Scientist: The target is a methylmalonyl-CoA epimerase from Pseudomonadota: MSEPISVSGVGQIARTVSDLAQSVAWYSDVLGLRHLYTFGNMAFFECGETRLMLTETEALAPESIVYFSSSDIVGDSNTLIARGVEFVQAPQLVHQHEDGSQEWMGFFNDPDGRPLGLMERRVGN

The starting binder is a nanobody: QVQLQESGGGLVQAGGSLRLSCAASGRTESLVAMGWFRQAPGKEREFVAAIFLNGNYRYDADSVKGRFAISRDNAKNTVYLQMNSLKPEDTAVYYCAAQLTYRLFRKEKYYDYWGQGTQVTVSS

Structure prediction before any mutation:
Amino acid sequence: MSEPISVSGVGQIARTVSDLAQSVAWYSDVLGLRHLYTFGNMAFFECGETRLMLTETEALAPESIVYFSSSDIVGDSNTLIARGVEFVQAPQLVHQHEDGSQEWMGFFNDPDGRPLGLMERRVGN
Amino acid sequence: QVQLQESGGGLVQAGGSLRLSCAASGRTESLVAMGWFRQAPGKEREFVAAIFLNGNYRYDADSVKGRFAISRDNAKNTVYLQMNSLKPEDTAVYYCAAQLTYRLFRKEKYYDYWGQGTQVTVSS
Repeated sequence: MSEPISVSGVGQIARTVSDLAQSVAWYSDVLGLRHLYTFGNMAFFECGETRLMLTETEALAPESIVYFSSSDIVGDSNTLIARGVEFVQAPQLVHQHEDGSQEWMGFFNDPDGRPLGLMERRVGN
Repeated sequence: QVQLQESGGGLVQAGGSLRLSCAASGRTESLVAMGWFRQAPGKEREFVAAIFLNGNYRYDADSVKGRFAISRDNAKNTVYLQMNSLKPEDTAVYYCAAQLTYRLFRKEKYYDYWGQGTQVTVSS
């Protein structure tokens, strides 16, 4: 009988940035995430139960795309576009489940020009 | 389209001060940031300072930190560069530039509009 591990969720996501101060201002003032604190070359944001950490580095590497959950992906994307966020893909339906619910996703760039996602699962029918 | 017009350049003695202005006209509501670059004779254009137009974030290059201050007056669609404690090495043509989307301040390729430049000459 195998013993299960106790992993229960994503506690923290790290994302590299080339300019920490500018990225902190962008995440807090443009995206509206709550800045928690900054230590040295790392800054931390509240993002639901997951903490987002930005780490300043000159050598940006490919990273997983972080998708932010939205309760109104079309409205939120329009607000971000009006604020000057560079969208590379407008929100669109990417999958419809058998129960009629829909997966919507859109993509936009951070100040380094690397993608972030916006996502919503809409009730169908 | 957006047009940028610099003013306030000139000749000043070392240790003196100047204030540059950059007035934006046209469809300025789409701008998110503005900044200043400079180019000395025989050198590449370098970043000086930039500011978010809808926030309090501003950033100065290390070479001018503590001596130059960028500010804005959104009612006039104008940014300013206050230059204090000027040195002969600050002699350059100063260019205003503006961004339509939030990108890194330090990379000139991320600016969508540019002014024609204003000469600043600091004599010893």

Numbering each chain sequentially, how does the nanobody sit?

Colleague: Every structure and binding effect here comes from computation, with nothing measured. In CDR2, the binder's Phe52 and Tyr57 lie against a target helix around Ala25. In CDR3, Tyr102 rests on the target's Trp26, Val30 and Gly84, while Arg103 forms a salt bridge with its Glu86. The backbones of binder residues 103 and 105 hydrogen-bond to the target's Gln22.

Scientist: Taking that as the baseline, how does F105L rank?

Colleague: Above it in predicted binding, so it becomes the baseline. Leucine keeps phenylalanine's backbone hydrogen bond and packing with the target's Gln22. The binder's Phe52 now reaches Gln22 too, while Leu104 leaves the target's Asp112. A smaller side chain may let the loops settle more closely around the glutamine.

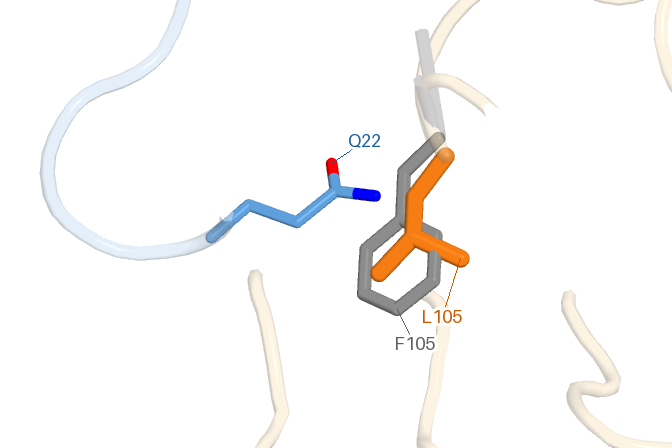
F105L beside Gln22, with the old side chain gray, the new one orange and target residues blue. Throughout, dashed lines are the polar contacts of just the one model drawn; the description keeps to bonds found in a majority of the models.

Scientist: If the baseline acquires N54I+G55S+Y57F, which way does binding move?

Colleague: Upward, in the prediction, and all three are carried forward. Positions 54 and 55 go from having no steady contact to Ile54 lying against the target's Arg83 and Ser55 hydrogen-bonding to its Asp29. Phe57 gives up tyrosine's hydrogen bond but still covers Ala21, Gln22 and Ala25. The binder's Tyr59 also gains a hydrogen bond to the target's Asp19. The broader CDR2 footprint probably helps, though no single change can take the credit.

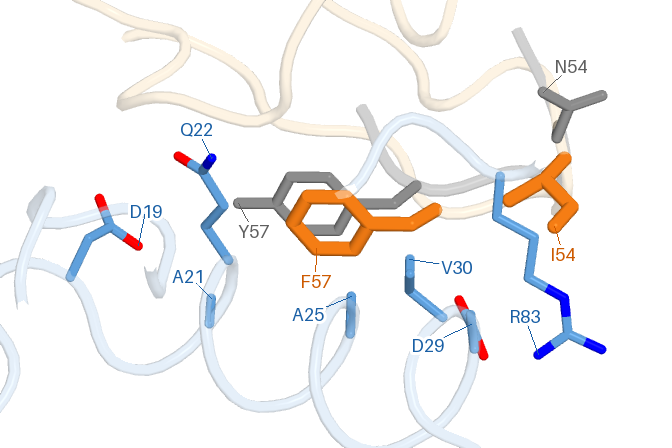
Y57F and N54I with target residues including Ala21, Gln22, Ala25 and Arg83.

Scientist: Is the F52R version a better binder?

Colleague: No, it is predicted to be far poorer. Phenylalanine lies on the target's Gln22 and Ala25, and with arginine there is no reliable pose. A long, charged side chain presumably suits that small nonpolar patch much less than a flat ring does.

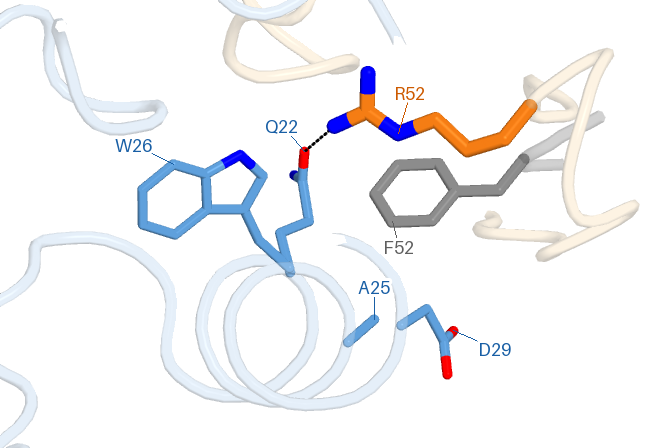
F52R with the target's Gln22, Ala25, Trp26 and Asp29.

Scientist: Does L105F+D112N gain affinity?

Colleague: No, predicted affinity is about unchanged, and the baseline stays. Residue 105 holds the target's Gln22 either way, though Phe52 loses touch with it. The binder's residue 112 has no steady contact as aspartate or asparagine. Leucine's earlier advantage may depend on its surroundings, or the second change may mask it.

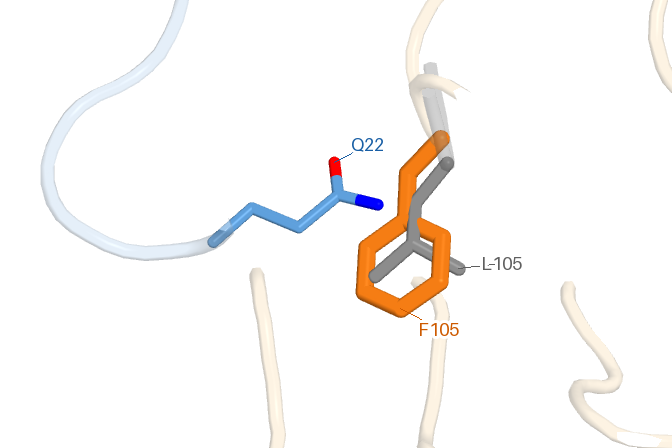
L105F beside the target's Gln22.

Scientist: Where does S30I+L100K rank?

Colleague: Above the baseline in modelled binding, and both changes are kept. Isoleucine reaches the target's Ala82, giving CDR1 a nonpolar contact that serine lacks. Lys100 only grazes the target's Gly84, as leucine does, while the binder's Thr101 switches from packing against Glu86 to hydrogen-bonding with it. Either change could be responsible.

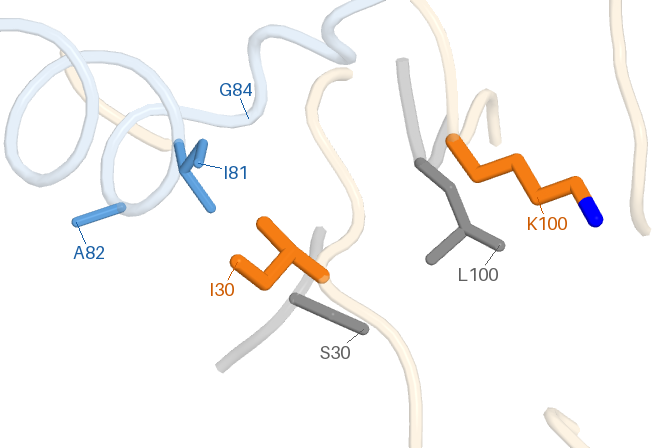
S30I and L100K near the target's Ile81, Ala82 and Gly84.

Scientist: Suppose the baseline takes R106H. Where does binding go?

Colleague: Sharply downward, the prediction says. Arginine only brushes the target's Asp19, whereas histidine hydrogen-bonds to its Gln22. However, the binder's Phe52 loses Gln22 and Trp26, and Thr101 loses its hydrogen bond to Glu86. Arginine may supply useful charge near the aspartate or support the loop's shape, so a residue with little contact can still matter.

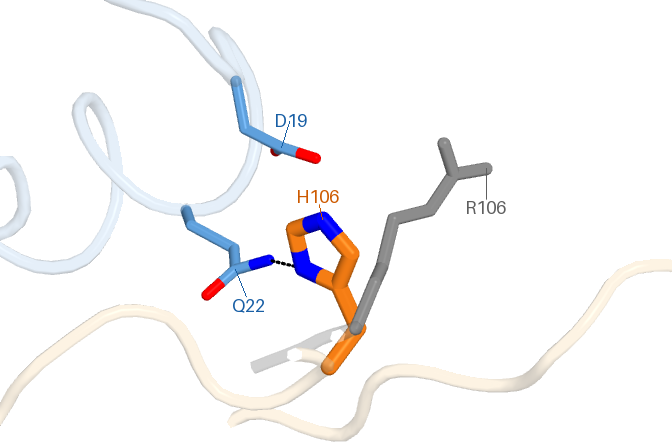
R106H with the target's Asp19 and Gln22.

Scientist: Does F52S+Y59F make a better binder?

Colleague: No, a much poorer one is predicted. Serine keeps none of the ring's contacts with the target's Gln22, Ala25 and Trp26. Phe59 lacks the hydroxyl that bonds to Asp19, and the binder's Ser55 also lets go of Asp29. Packing and polar contacts disappear together, so this design cannot apportion the loss.

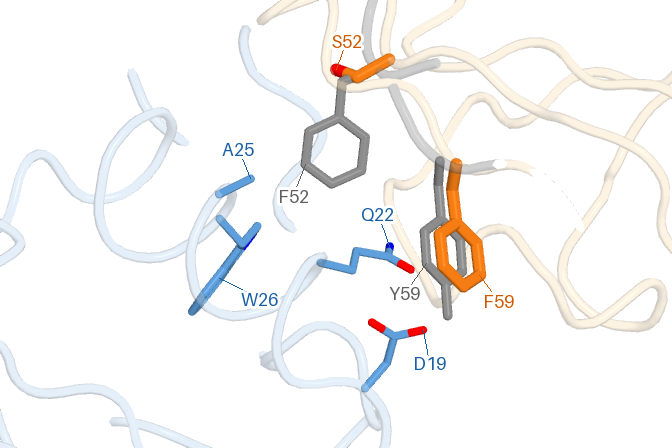
F52S and Y59F with the target's Asp19, Gln22, Ala25 and Trp26.

Scientist: Is there an affinity gain from S55L+Y102R+L104K?

Colleague: No, computed affinity falls steeply, and no dependable pose emerges. Leucine cannot make serine's hydrogen bond to the target's Asp29. Arginine brings charge to where tyrosine covers Trp26 and Val30, and lysine replaces a leucine that in this baseline rests against Asp19. Any of these could contribute.

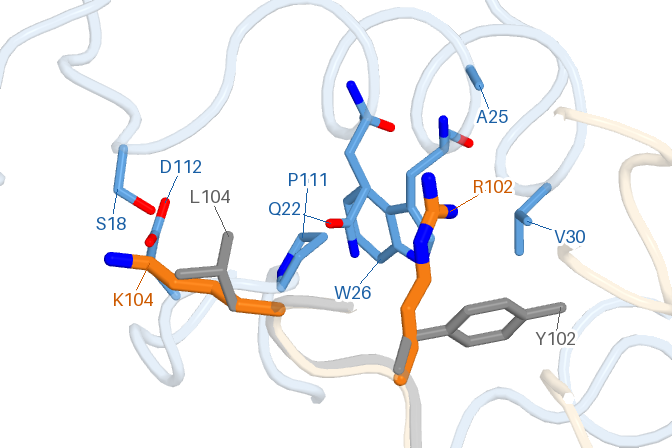
Y102R and L104K laid onto the earlier design's pose, with target residues including Trp26, Val30 and Asp112.

Scientist: How does L105Y compare with the baseline?

Colleague: It ranks far below in predicted binding. Leucine sits against the target's Gln22, but the tyrosine design has no convincing placement. Since phenylalanine is tolerated here, the ring alone is an unlikely cause. The hydroxyl may add too much length or polarity.

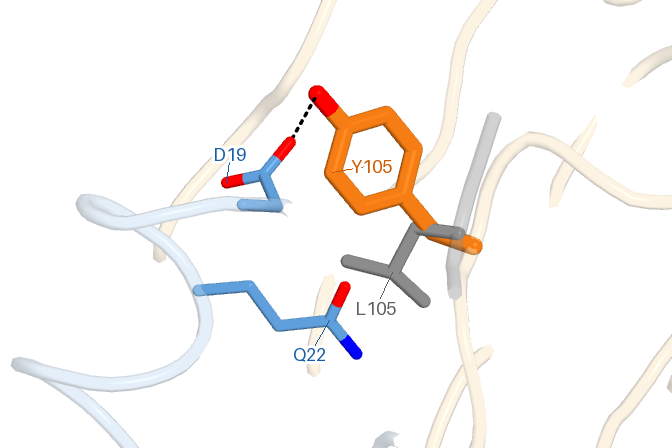
L105Y near the target's Asp19 and Gln22.

Scientist: Which direction would Y102K+L104M take binding?

Colleague: Far downward, by prediction, with the pose left uncertain. Lysine removes the ring that covers the target's Trp26, Val30 and Gly84, along with the hydroxyl that bonds to the Arg83 backbone. A charge on that nonpolar surface is a plausible cause, but methionine replacing leucine beside Asp19 may also count.

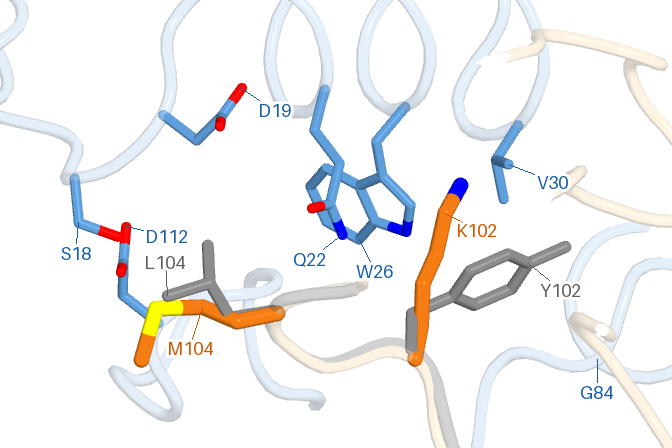
Y102K and L104M laid onto the earlier design's pose, with target residues including Asp19, Trp26 and Val30.

Scientist: Is Y59F by itself a better binder than the baseline?

Colleague: No, it is expected to bind far more weakly. Without its hydroxyl, the ring leaves the target's Asp19 and lies against Gln22, while the binder's Phe57 loses Ala21 and Gln22. That suggests the hydrogen bond to Asp19 also positions the neighbouring ring. This change alone could account for the large drop with F52S+Y59F.

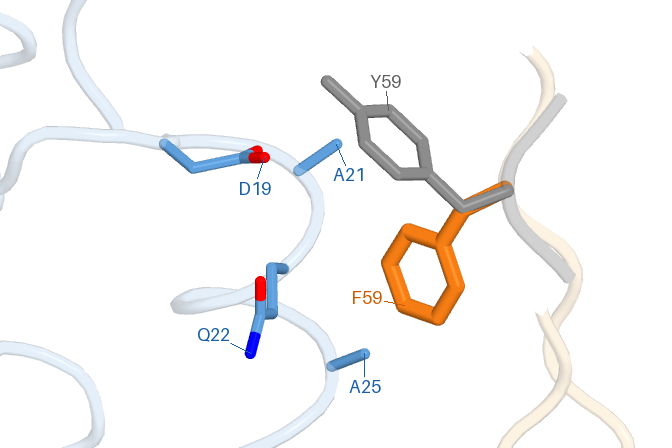
Y59F with the target's Asp19, Ala21, Gln22 and Ala25.

Scientist: Does Y102F+R103L raise affinity?

Colleague: No, it lowers predicted affinity. Phe102 still covers the target's Trp26, Val30 and Gly84 but cannot hydrogen-bond to the Arg83 backbone. Leu103 keeps the main-chain bond to Gln22 and loses arginine's bond to the Pro111 backbone. The retained ring may explain why this costs less than the designs with a charge at 102.

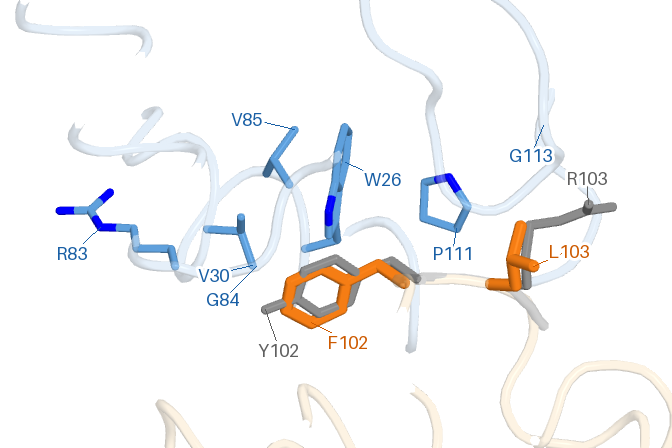
Y102F and R103L with target residues including Trp26, Val30, Arg83 and Pro111.

Scientist: What rank does I30L+L104D get?

Colleague: Far below the baseline in computed binding, without a trustworthy pose. Aspartate replaces the leucine next to the target's Asp19, with the target's Asp112 also nearby, so repulsion is plausible. Swapping isoleucine for leucine against Ala82 looks milder, but its effect is not isolated.

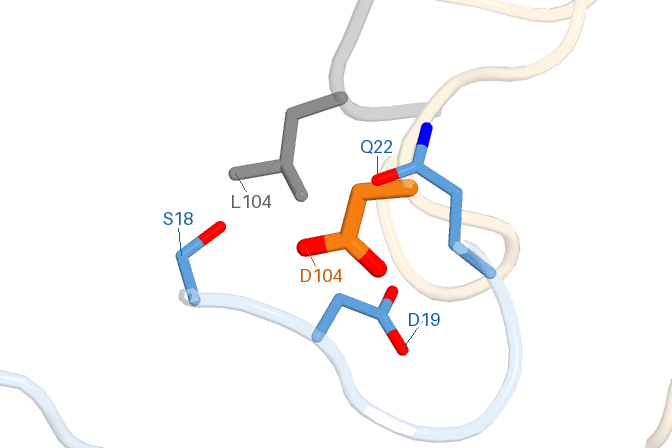
L104D near the target's Ser18, Asp19 and Gln22.

Scientist: If the baseline picks up I54F+L104G, how does binding shift?

Colleague: Strongly downward in the model, which cannot place this design with confidence. Ile54 fits against the target's Val30 and Arg83, where a ring may be too bulky. Glycine removes the side chain that meets Asp19 and could also loosen CDR3.

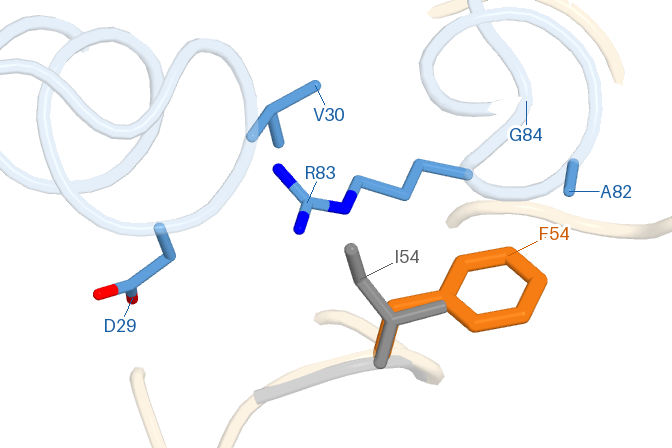
I54F laid onto the earlier design's pose, with target residues including Val30, Ala82 and Arg83.

Scientist: Would I30S+F52S be the better binder?

Colleague: No, it is predicted to be poorer. Neither serine makes steady contact, so the packing on the target's Ala82 and on Gln22, Ala25 and Trp26 is gone. The binder's Tyr102 also shifts from Val30 toward Gln22. The drop is smaller than with F52R, which suggests that position 52 copes better with a gap than with a bulky charge.

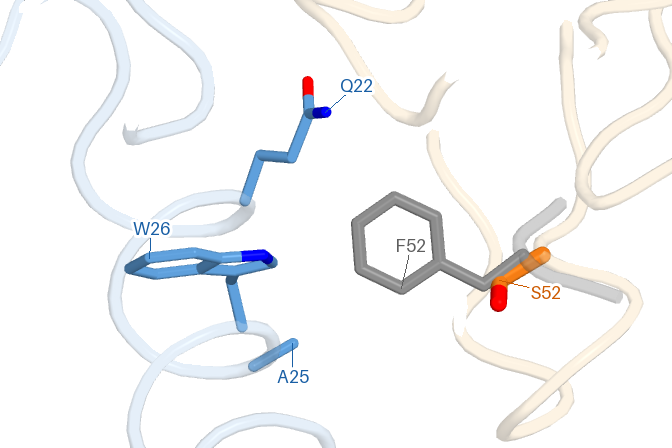
F52S with the target's Gln22, Ala25 and Trp26.

Scientist: Is V32T+L105H a gain in affinity?

Colleague: No, modelled affinity drops a long way. Thr32 touches the target's Gly84 just as valine does. His105 keeps the backbone bond to Gln22, adds a side-chain bond to it and reaches Asp19. Meanwhile the binder's Phe52 loses Ala25 and Trp26, and Ser55 loses its bond to Asp29. The new polar contacts seem to come at the expense of CDR2's fit.

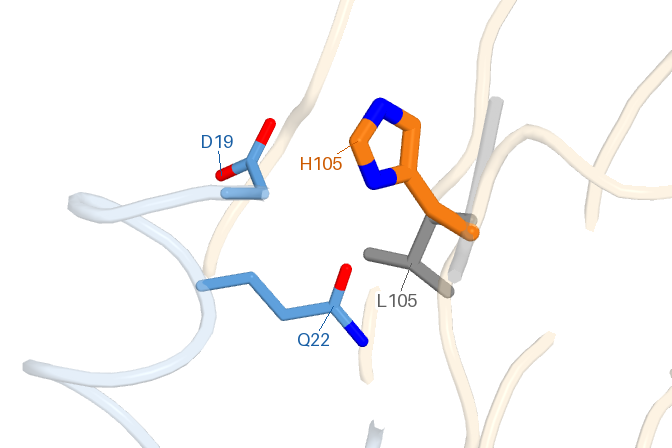
L105H with the target's Asp19 and Gln22.

Scientist: Where does I54E+L104Q+R106N stand against the baseline?

Colleague: Far below it in predicted binding. Glu54 loses isoleucine's contacts with the target's Val30 and Arg83 and forms no steady salt bridge with that arginine. Gln104 trades Asp19 for hydrogen bonds to the target's Ser18 and Asp112, and Asn106 has no lasting contact. The new bonds apparently cannot make up for the lost packing and positive charge.

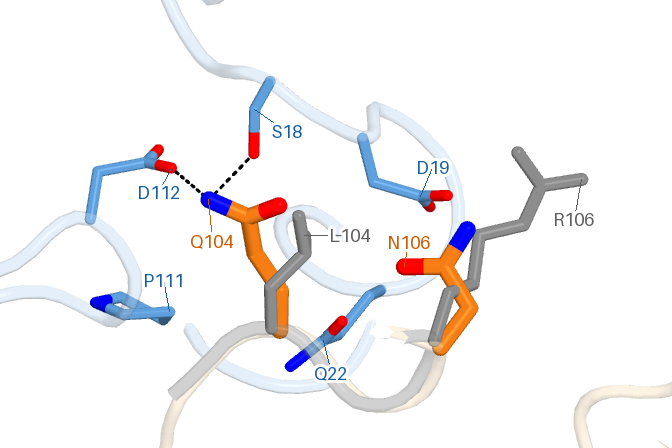
L104Q and R106N with target residues including Ser18, Asp19 and Asp112.

Scientist: And which way does binding move with I54Q+L104H+L105H?

Colleague: Steeply downward, according to the prediction, and no pose is reliable. Three aliphatic side chains that meet the target's Val30, Arg83, Asp19 and Gln22 all turn polar. Lost hydrophobic packing is a reasonable guess, though the individual effects are unknown.

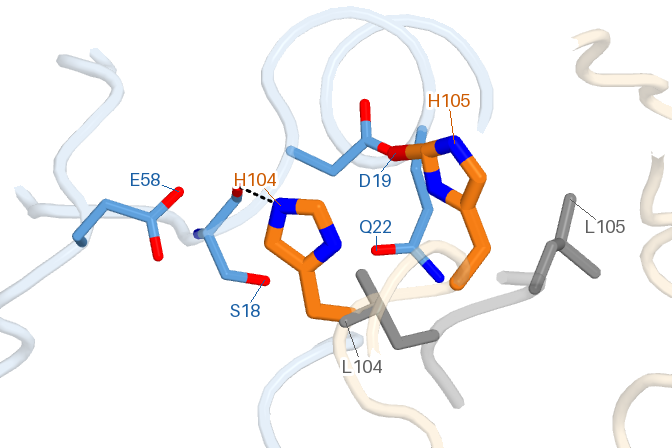
L104H and L105H with target residues including Ser18, Asp19 and Gln22.

Scientist: Which design is best overall?

Colleague: The one carrying S30I+N54I+G55S+Y57F+L100K+F105L, which has a confidently modelled interface and is predicted to bind far better than the start.

Its sequence is: QVQLQESGGGLVQAGGSLRLSCAASGRTEILVAMGWFRQAPGKEREFVAAIFLISNFRYDADSVKGRFAISRDNAKNTVYLQMNSLKPEDTAVYYCAAQKTYRLLRKEKYYDYWGQGTQVTVSS

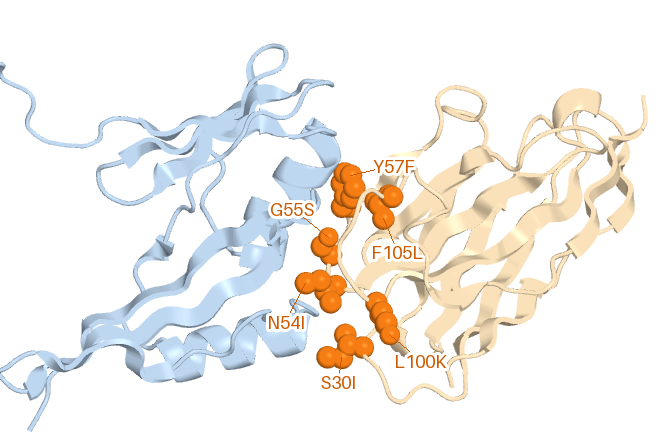
The whole final complex, with the target pale blue, the binder pale orange and side chains that differ from the start as orange spheres.

Scientist: So what does this target want from a binder?

Colleague: The predictions favor rings at binder positions 52, 57 and 102, covering the target's Ala21, Gln22, Ala25, Trp26 and Val30. Around them, they favor aliphatic side chains: Ile30 on Ala82, Ile54 on Val30 and Arg83, Leu104 by Asp19 and Leu105 on Gln22, where phenylalanine is also tolerated.

The favored polar contacts run from the binder's Tyr59 to Asp19, Ser55 to Asp29 and Thr101 to Glu86, with Tyr102 and Arg103 bonding to the target's backbone and the CDR3 main chain holding Gln22. Single changes give the clearest case for keeping Phe52, Tyr59, Leu105 and Arg106, while the other preferences rest on combined changes.

The predictions argue against positive charge at 52 or 102, polar replacements at 54, 104 or 105, and extra hydrogen bonds that come at the cost of the central packing.